# Shaping a nanobody for a bacterial DUF4160 protein

The target is a bacterial DUF4160 domain-containing protein: MPTVLRIDGLRFVIWPNDHAPPHVHVWSADAEATIALGAAGGYPRLRENRRMRRVDLVRALEAAYEHRVLLLRRWREIHG

The starting binder is a 119-residue nanobody: QVKLEESGGGLVQAGRSLRLSCAASEHLSRLFAMGWFRQAPGKERESVAVIAVKINFASYADSVKGRFTISRDNAKKTLYLQMNSLKPEDTAVYYCAAESRSNYNYFSWGQGTQVTVSS

A model of the two together, with the target as the first chain:
Amino acid sequence: MPTVLRIDGLRFVIWPNDHAPPHVHVWSADAEATIALGAAGGYPRLRENRRMRRVDLVRALEAAYEHRVLLLRRWREIHG
Amino acid sequence: QVKLEESGGGLVQAGRSLRLSCAASEHLSRLFAMGWFRQAPGKERESVAVIAVKINFASYADSVKGRFTISRDNAKKTLYLQMNSLKPEDTAVYYCAAESRSNYNYFSWGQGTQVTVSS
């Protein structure tokens, strides 16, 4: 998995074959959420939750917001 | 550590409503996540509603979706839980919890407020 960020049991993954708009897959153990990264000044939005617990989902969204500059930079580096 | 104080619990008939309040000792914008949890006698504590404070995203337990609403008043440093269409199964001690700007699994907890729903 092309992990771009790890925070306290959350793995943030950007797949090379994913398509715009920019988004990240977040894993907590075997649970996954897909989070759309907002444009500059926008907020991340949940696209899909696959069994992530509510606390972990909220933490994933907050972390995606906190690190949004890094995640968007990594998206651009991967997708061009 | 943020200090949290719950209020608004009580005895209420099924089908009625209650609003719980949680006063925080600091601005909510300094918090990472907040939520309401409950524990019924003999059961494990469960999350009821959790909110991502910065992005105003809330997630609810399936058992309360459509009936409960989490909200906040930043000026009053207060988190709310509006509980509509209450059922006897909602009887529990309700706790407010908050996680400050940390990715740790540490929540500060209030003392709890009892909600009892009579049939």

The site centres on a helical stretch of the target from Arg54 to Glu66. There, the target's hydrophobic Val55, Leu57, Val58 and Leu61 sit among charged residues such as Arg59 and Glu62. The starting nanobody meets this surface mainly through its second binding loop, CDR2, with help from CDR1, CDR3 and the framework. Residues are numbered sequentially along each chain, not by an antibody scheme.

All structures and binding changes here are computed predictions, not lab measurements. Each candidate is built on the best design so far, the baseline, and its edits carry forward only if it improves on that design.

## CDR1, CDR3 and the helix face

The first candidate combines E99W and N103Y, and its predicted bond with the target is about as strong as the baseline's. In CDR3, Trp99 trades a glancing contact with the target's Arg59 for packing against target Val55, while Tyr103 reaches target Ile7 from a position that had no steady partner. The binder's Arg101 loses its salt bridge to target Glu66, which may cancel the gains. Neither edit is kept.

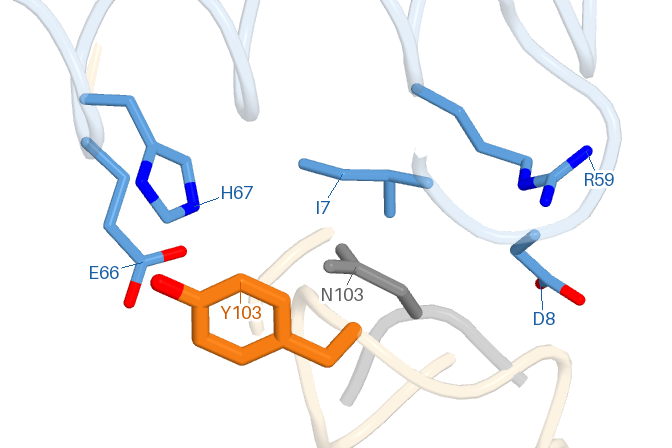
N103Y near target Ile7 and Asp8, with the old side chain in gray, the new one in orange and target residues in blue. These views use one predicted model apiece and draw its polar contacts as dashes; only those that persist from model to model count as bonds in the text.

Modelling F32G suggests far better binding. The binder's Phe32 rests on target Glu62, which glycine only grazes, but other contacts form: binder Ala33 and Phe107 meet target Arg59, and binder Phe57 meets target Val58. A purely hydrophobic ring may be a poor match for this charged spot, keeping its neighbours from settling. F32G enters the baseline.

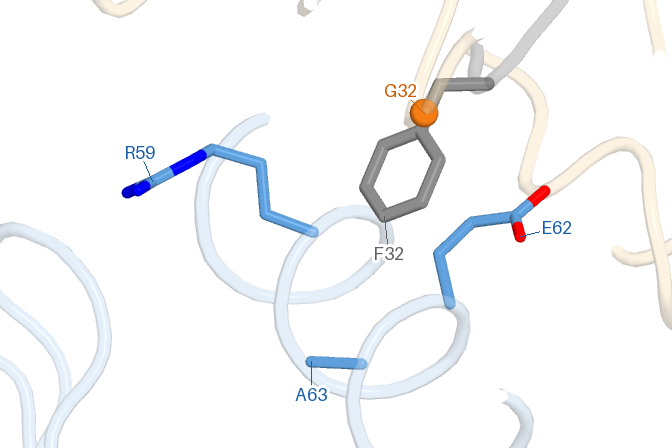
F32G beside target Arg59, Glu62 and Ala63.

Introduced together, A33I and S59Q produce a predicted gain in binding. Where Ser59 touches only target Arg54, the longer Gln59 also lies along target Leu57, Val58 and Leu61. Ile33 keeps alanine's contact with target Val58 but not Arg59. The pose shifts too, costing CDR2 two backbone hydrogen bonds to target Glu62. Wider coverage of the helix may outweigh that loss, and both edits carry forward.

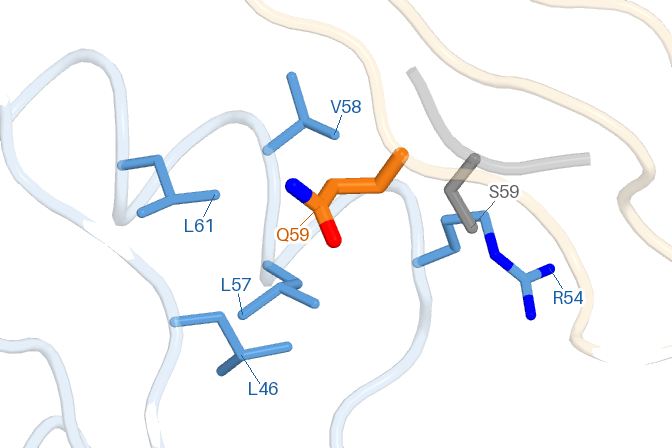
S59Q with target Arg54, Leu57, Val58 and Leu61.

With G32Y, N56P and Y104R, the modelled bond is stronger than in the baseline. Tyr32 returns a ring to target Arg59 and Glu62, now with a hydroxyl, and hydrogen-bonds to target Asp8 and the Arg59 backbone. Pro56 meets target Tyr43, where asparagine had no steady contact. Arg104 gives up tyrosine's packing on target Gly9 and Arg59 but forms salt bridges with target Asp8 and Glu66. Any of the three could contribute, and all are kept.

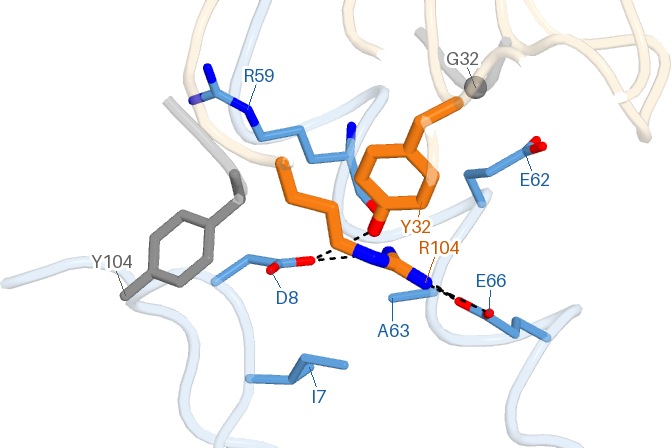
Y104R and G32Y among target Asp8, Arg59, Glu62 and Glu66, with the old binder laid onto the new pose.

Evaluating A52V points to far poorer predicted binding. The binder's Ala52 only brushes target Val58 and Glu62, whereas valine presses on both. Binder Tyr32 exchanges its two hydrogen bonds for one to target Glu62, and binder Lys54 loses its backbone bond to that glutamate. The branched side chain probably takes up room that this close approach needs, so alanine stays.

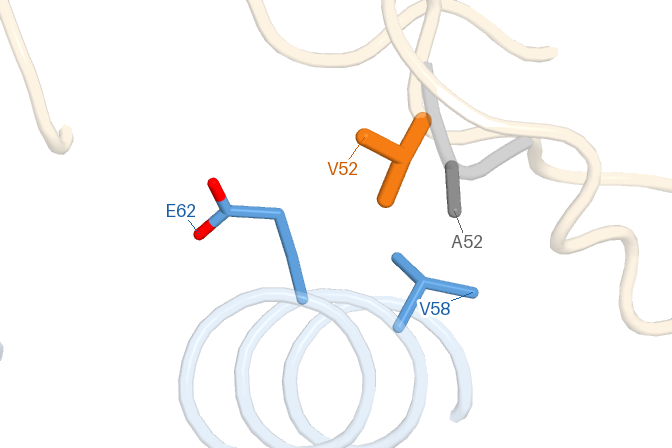
A52V facing target Val58 and Glu62.

Added to the baseline, I51N, R104L and F107W produce a computed loss in binding. Leu104 lies against target Ile7 and Asp8 but cannot replace arginine's salt bridges. Trp107 touches target Val55 just as phenylalanine does, and binder position 51 remains at the fringe. The missing charge is the likeliest cause, though it is not tested alone.

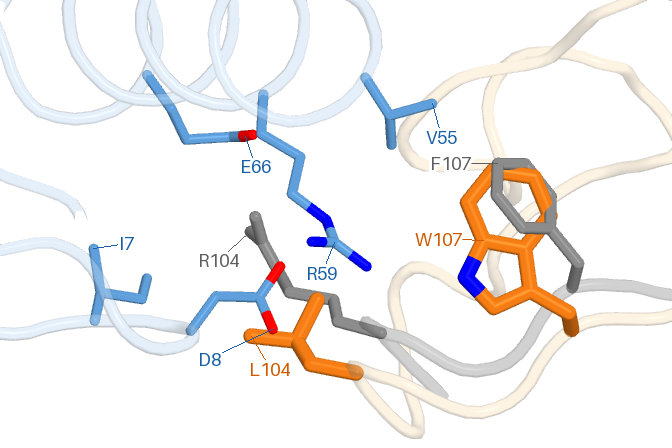
R104L and F107W with target Ile7, Asp8, Val55 and Glu66.

In the candidate carrying Y32H, R104H and F107L, the predicted bond is weaker than in the baseline. His32 still rests on target Glu62 but lacks tyrosine's hydrogen bonds. His104 offers target Asp8 a hydrogen bond in place of arginine's salt bridges, and Leu107 loses hold of target Val55. Each shorter side chain gives something up, so the cost may be shared.

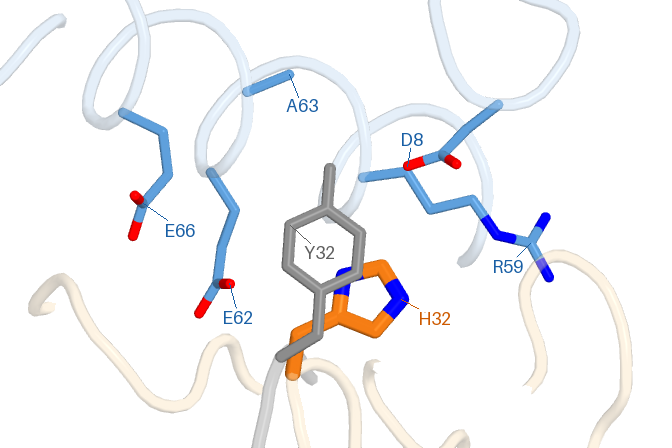
Y32H near target Asp8, Arg59 and Glu62.

## CDR2 and the hydrophobic strip

Modelling I55V, R101L and N105T suggests better binding. The binder's new Val55 keeps isoleucine's contacts with target Tyr43, Leu61 and Tyr65, and adds target Pro44 and a backbone hydrogen bond to target Glu62. Thr105 stays on target Asp8 and replaces asparagine's hydrogen bond to target Arg59 with packing. Leu101 surrenders a salt bridge to target Glu62 and finds no steady partner. A snugger CDR2 may more than repay those losses, and all three edits join the baseline.

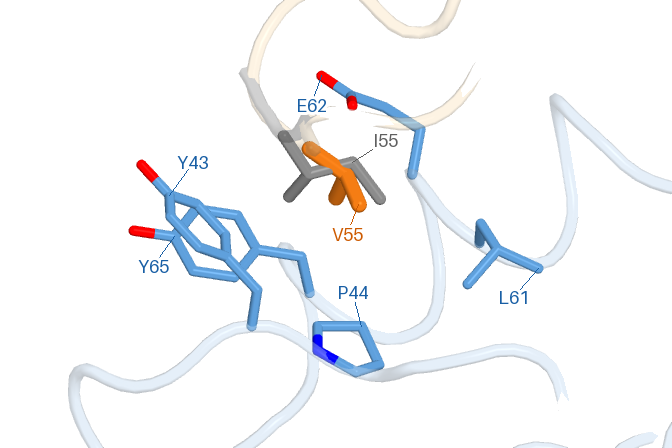
I55V among target Tyr43, Pro44, Leu61, Glu62 and Tyr65.

On its own, V50A produces a large predicted loss in binding. The binder's Val50 spans target Arg54 and Val58, while alanine reaches only Arg54. Further along the loop, binder Val55 loses target Pro44 and its backbone bond to target Glu62. Position 50 seems to need enough hydrophobic bulk to cover the target's Val58 and support the loop.

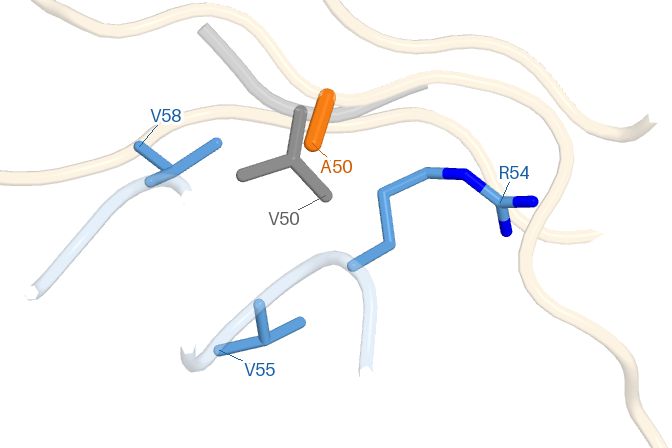
V50A opposite target Arg54, Val55 and Val58.

With F57W and F107M, the bond is expected to be far weaker than in the baseline. The binder's Phe57 normally sits across target Leu46, Leu57, Val58 and Leu61, and its Phe107 covers target Val55. Tryptophan may be too large for the first patch, but this candidate cannot be placed reliably on the target, so there are no new contacts to explain the result.

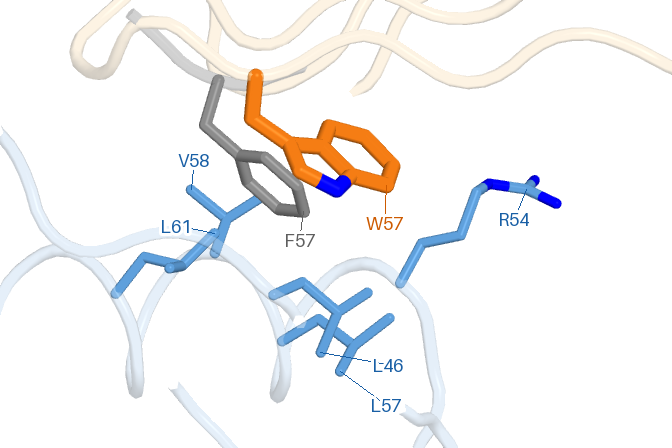
F57W with target Leu46, Leu57, Val58 and Leu61.

## Around the target's Asp8, Arg59 and Glu62

The prediction for Y32R with T105S suggests poorer binding. Arg32 forms salt bridges with target Asp8 and Glu62, but also brings its positive charge close to target Arg59. Binder Val53 and Lys54 lose their backbone bonds to target Glu62, and Ser105 drops threonine's contacts with target Asp8 and Arg59. The new salt bridges apparently cannot make up for the disturbed fit.

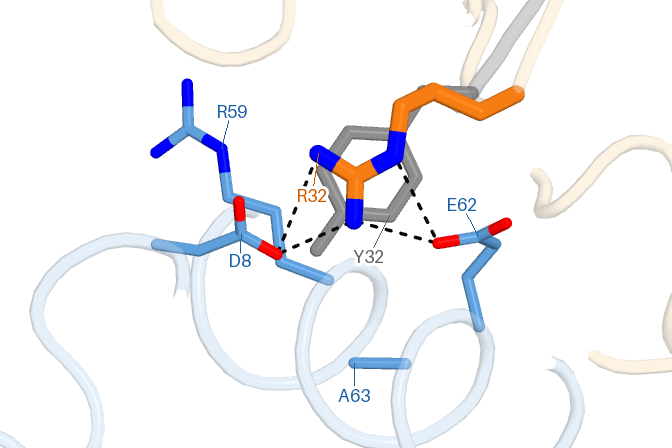
Y32R beside target Asp8, Arg59 and Glu62.

Introduced into the baseline, I33F, I51Q and E99Q produce a modelled loss in binding. Phe33 keeps target Val58 but touches target Val55 instead of Arg59. Neutral Gln99 reduces a salt bridge with that same arginine to a hydrogen bond, while Gln51 stays peripheral. A looser grip on the target's Arg59 is a plausible common thread.

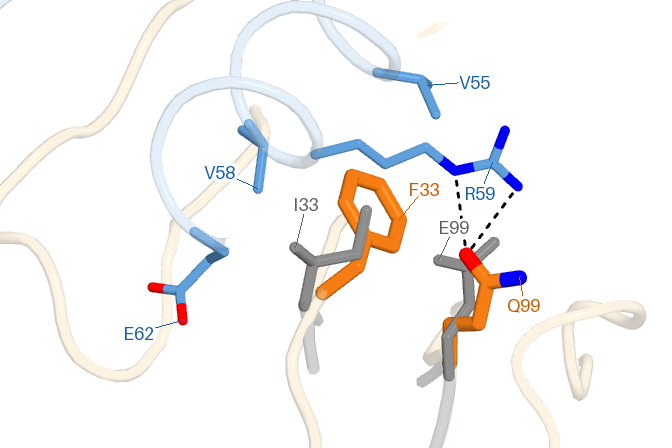
I33F and E99Q with target Val55, Val58 and Arg59.

In the F57Y, E99Y and R104D candidate, the computed bond is far weaker than in the baseline. Of phenylalanine's hydrophobic partners, Tyr57 retains only target Leu61, perhaps because its hydroxyl suits the patch poorly. Tyr99 rests on target Val55, and Asp104 takes over its salt bridge to target Arg59, abandoning the target's acidic Asp8 and Glu66. Binder Tyr32 loses its hydrogen bonds as well, so both the hydrophobic and polar regions suffer.

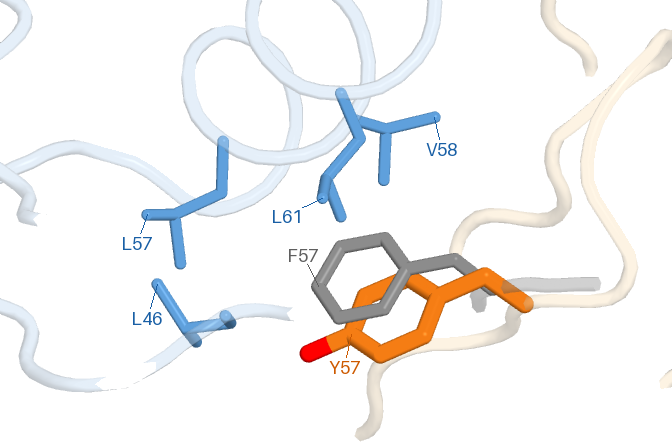
F57Y against target Leu46, Leu57, Val58 and Leu61.

Modelling Y32R, K54Q and P56E suggests far poorer binding. This time Arg32 pairs only with target Glu62. Gln54 loses lysine's backbone bond to that glutamate and its packing on target Tyr65, and Glu56 leaves target Tyr43. Neighbouring CDR2 contacts go too. Removing the rigid proline and making the loop more negative near an acidic surface could both help unseat it.

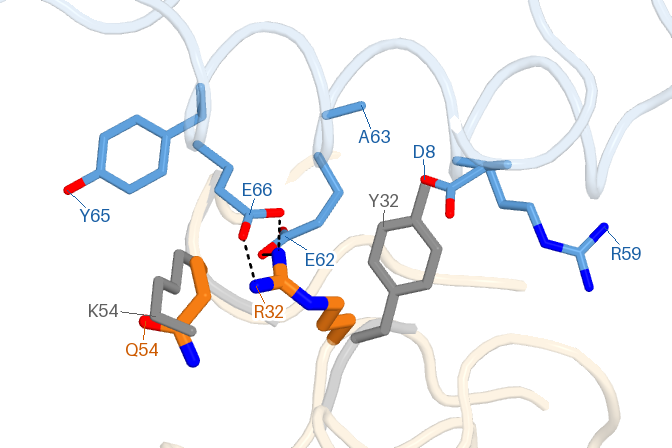
Y32R and K54Q near target Asp8, Arg59, Glu62 and Tyr65.

Together, Y32S and I51Y produce a large drop in predicted binding. Serine has a hydroxyl but lacks tyrosine's reach, so it merely skims target Glu62 and makes neither hydrogen bond. Binder Val53 and Lys54 also lose their backbone bonds to target Glu62. Tyr51 hardly meets target Val58, just like isoleucine, which makes position 32 the stronger suspect, although Tyr51 could act indirectly.

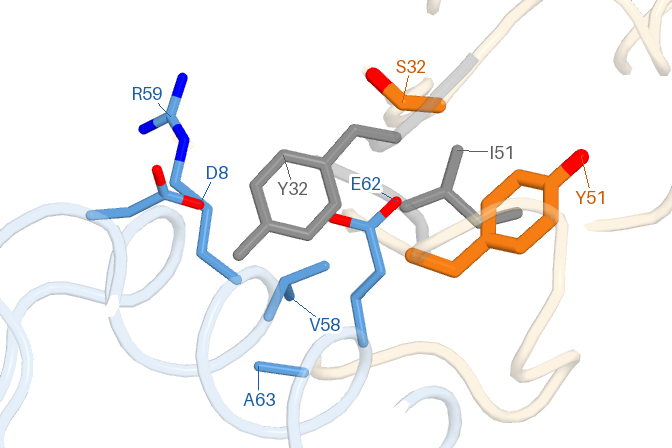
Y32S and I51Y with target Asp8, Val58, Arg59 and Glu62.

With E99G and F107Y, the modelled bond is far weaker than in the baseline. Gly99 removes the salt bridge to target Arg59, while Tyr107 preserves the contact with target Val55. Binder Tyr32, though unedited, loses its hydrogen bonds. The binder's Glu99 may help organize this polar cluster, but an effect of the added hydroxyl cannot be excluded.

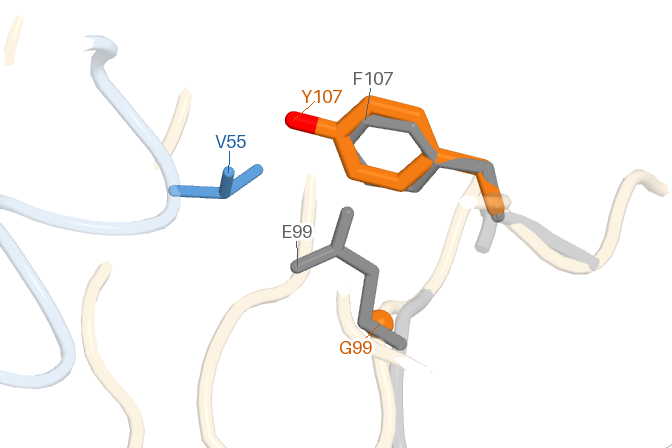
F107Y and E99G with target Val55, the old binder laid onto the new pose.

Evaluating Y32F, K54R and R104Y points to far poorer predicted binding. Phe32 lies against target Arg59, Glu62 and Ala63 but has no hydroxyl for hydrogen bonding. Tyr104 exchanges arginine's salt bridges for contact with target Ile7. The binder's new Arg54 adds salt bridges to target Glu62 and Glu66, yet these seem not to compensate for the lost links to target Asp8.

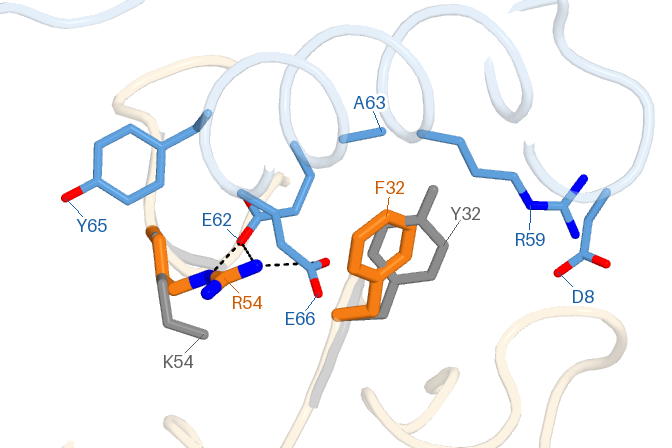
Y32F and K54R among target Asp8, Arg59, Glu62, Tyr65 and Glu66.

## The start of the helix

Introduced into the baseline, V50I produces essentially no net change in predicted binding. Isoleucine keeps valine's contacts with target Arg54 and Val58 and adds target Val55, while the binder's own Val55 slips off target Pro44. The position appears to tolerate an extra carbon without profiting from it, so valine stays.

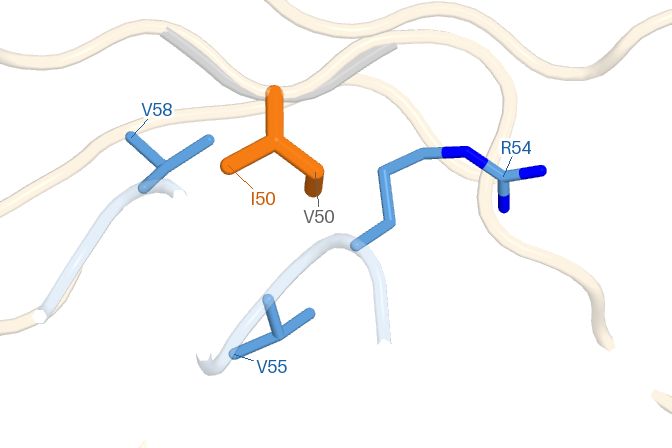
V50I opposite target Arg54, Val55 and Val58.

## The whole interface

The best design overall carries F32Y, A33I, I55V, N56P, S59Q, R101L, Y104R and N105T, and is predicted to bind far better than the starting nanobody.

Its sequence is: QVKLEESGGGLVQAGRSLRLSCAASEHLSRLYIMGWFRQAPGKERESVAVIAVKVPFAQYADSVKGRFTISRDNAKKTLYLQMNSLKPEDTAVYYCAAESLSNRTYFSWGQGTQVTVSS

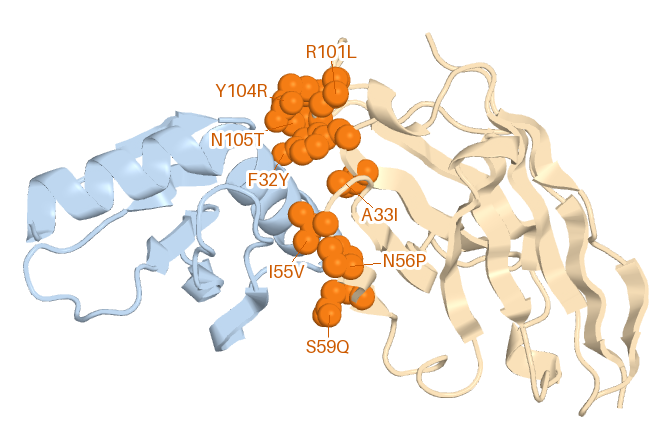
The final complex, with the target in pale blue, the binder in pale orange and side chains that differ from the start as orange spheres.

The predictions favor a closely fitted CDR2 along the target's hydrophobic strip. Binder Phe57 covers target Leu46, Leu57, Val58 and Leu61, with binder Gln59 alongside, while binder Val55 and Pro56 meet target Tyr43. The loop's backbone hydrogen-bonds to target Glu62, and framework residues Ser47 and Tyr60 hold target Arg54. Single edits give the clearest guidance on size: binder position 50 prefers valine or isoleucine to alanine, whereas position 52 prefers alanine to valine.

On the charged side, they favor polar groups with enough reach. Binder Tyr32 links target Asp8 to the Arg59 backbone, binder Arg104 bridges target Asp8 and Glu66, and binder Glu99 pairs with target Arg59. Around these, the binder's Ile33, Thr105 and Phe107 supply packing. These preferences are less certain because they come mostly from combined edits.

With the same caution, the predictions argue against replacing the binder's Tyr32, enlarging its Phe57, or removing the charges at its positions 99 and 104 once this network is in place. A new contact or salt bridge is seldom enough when it comes at the cost of the surrounding fit.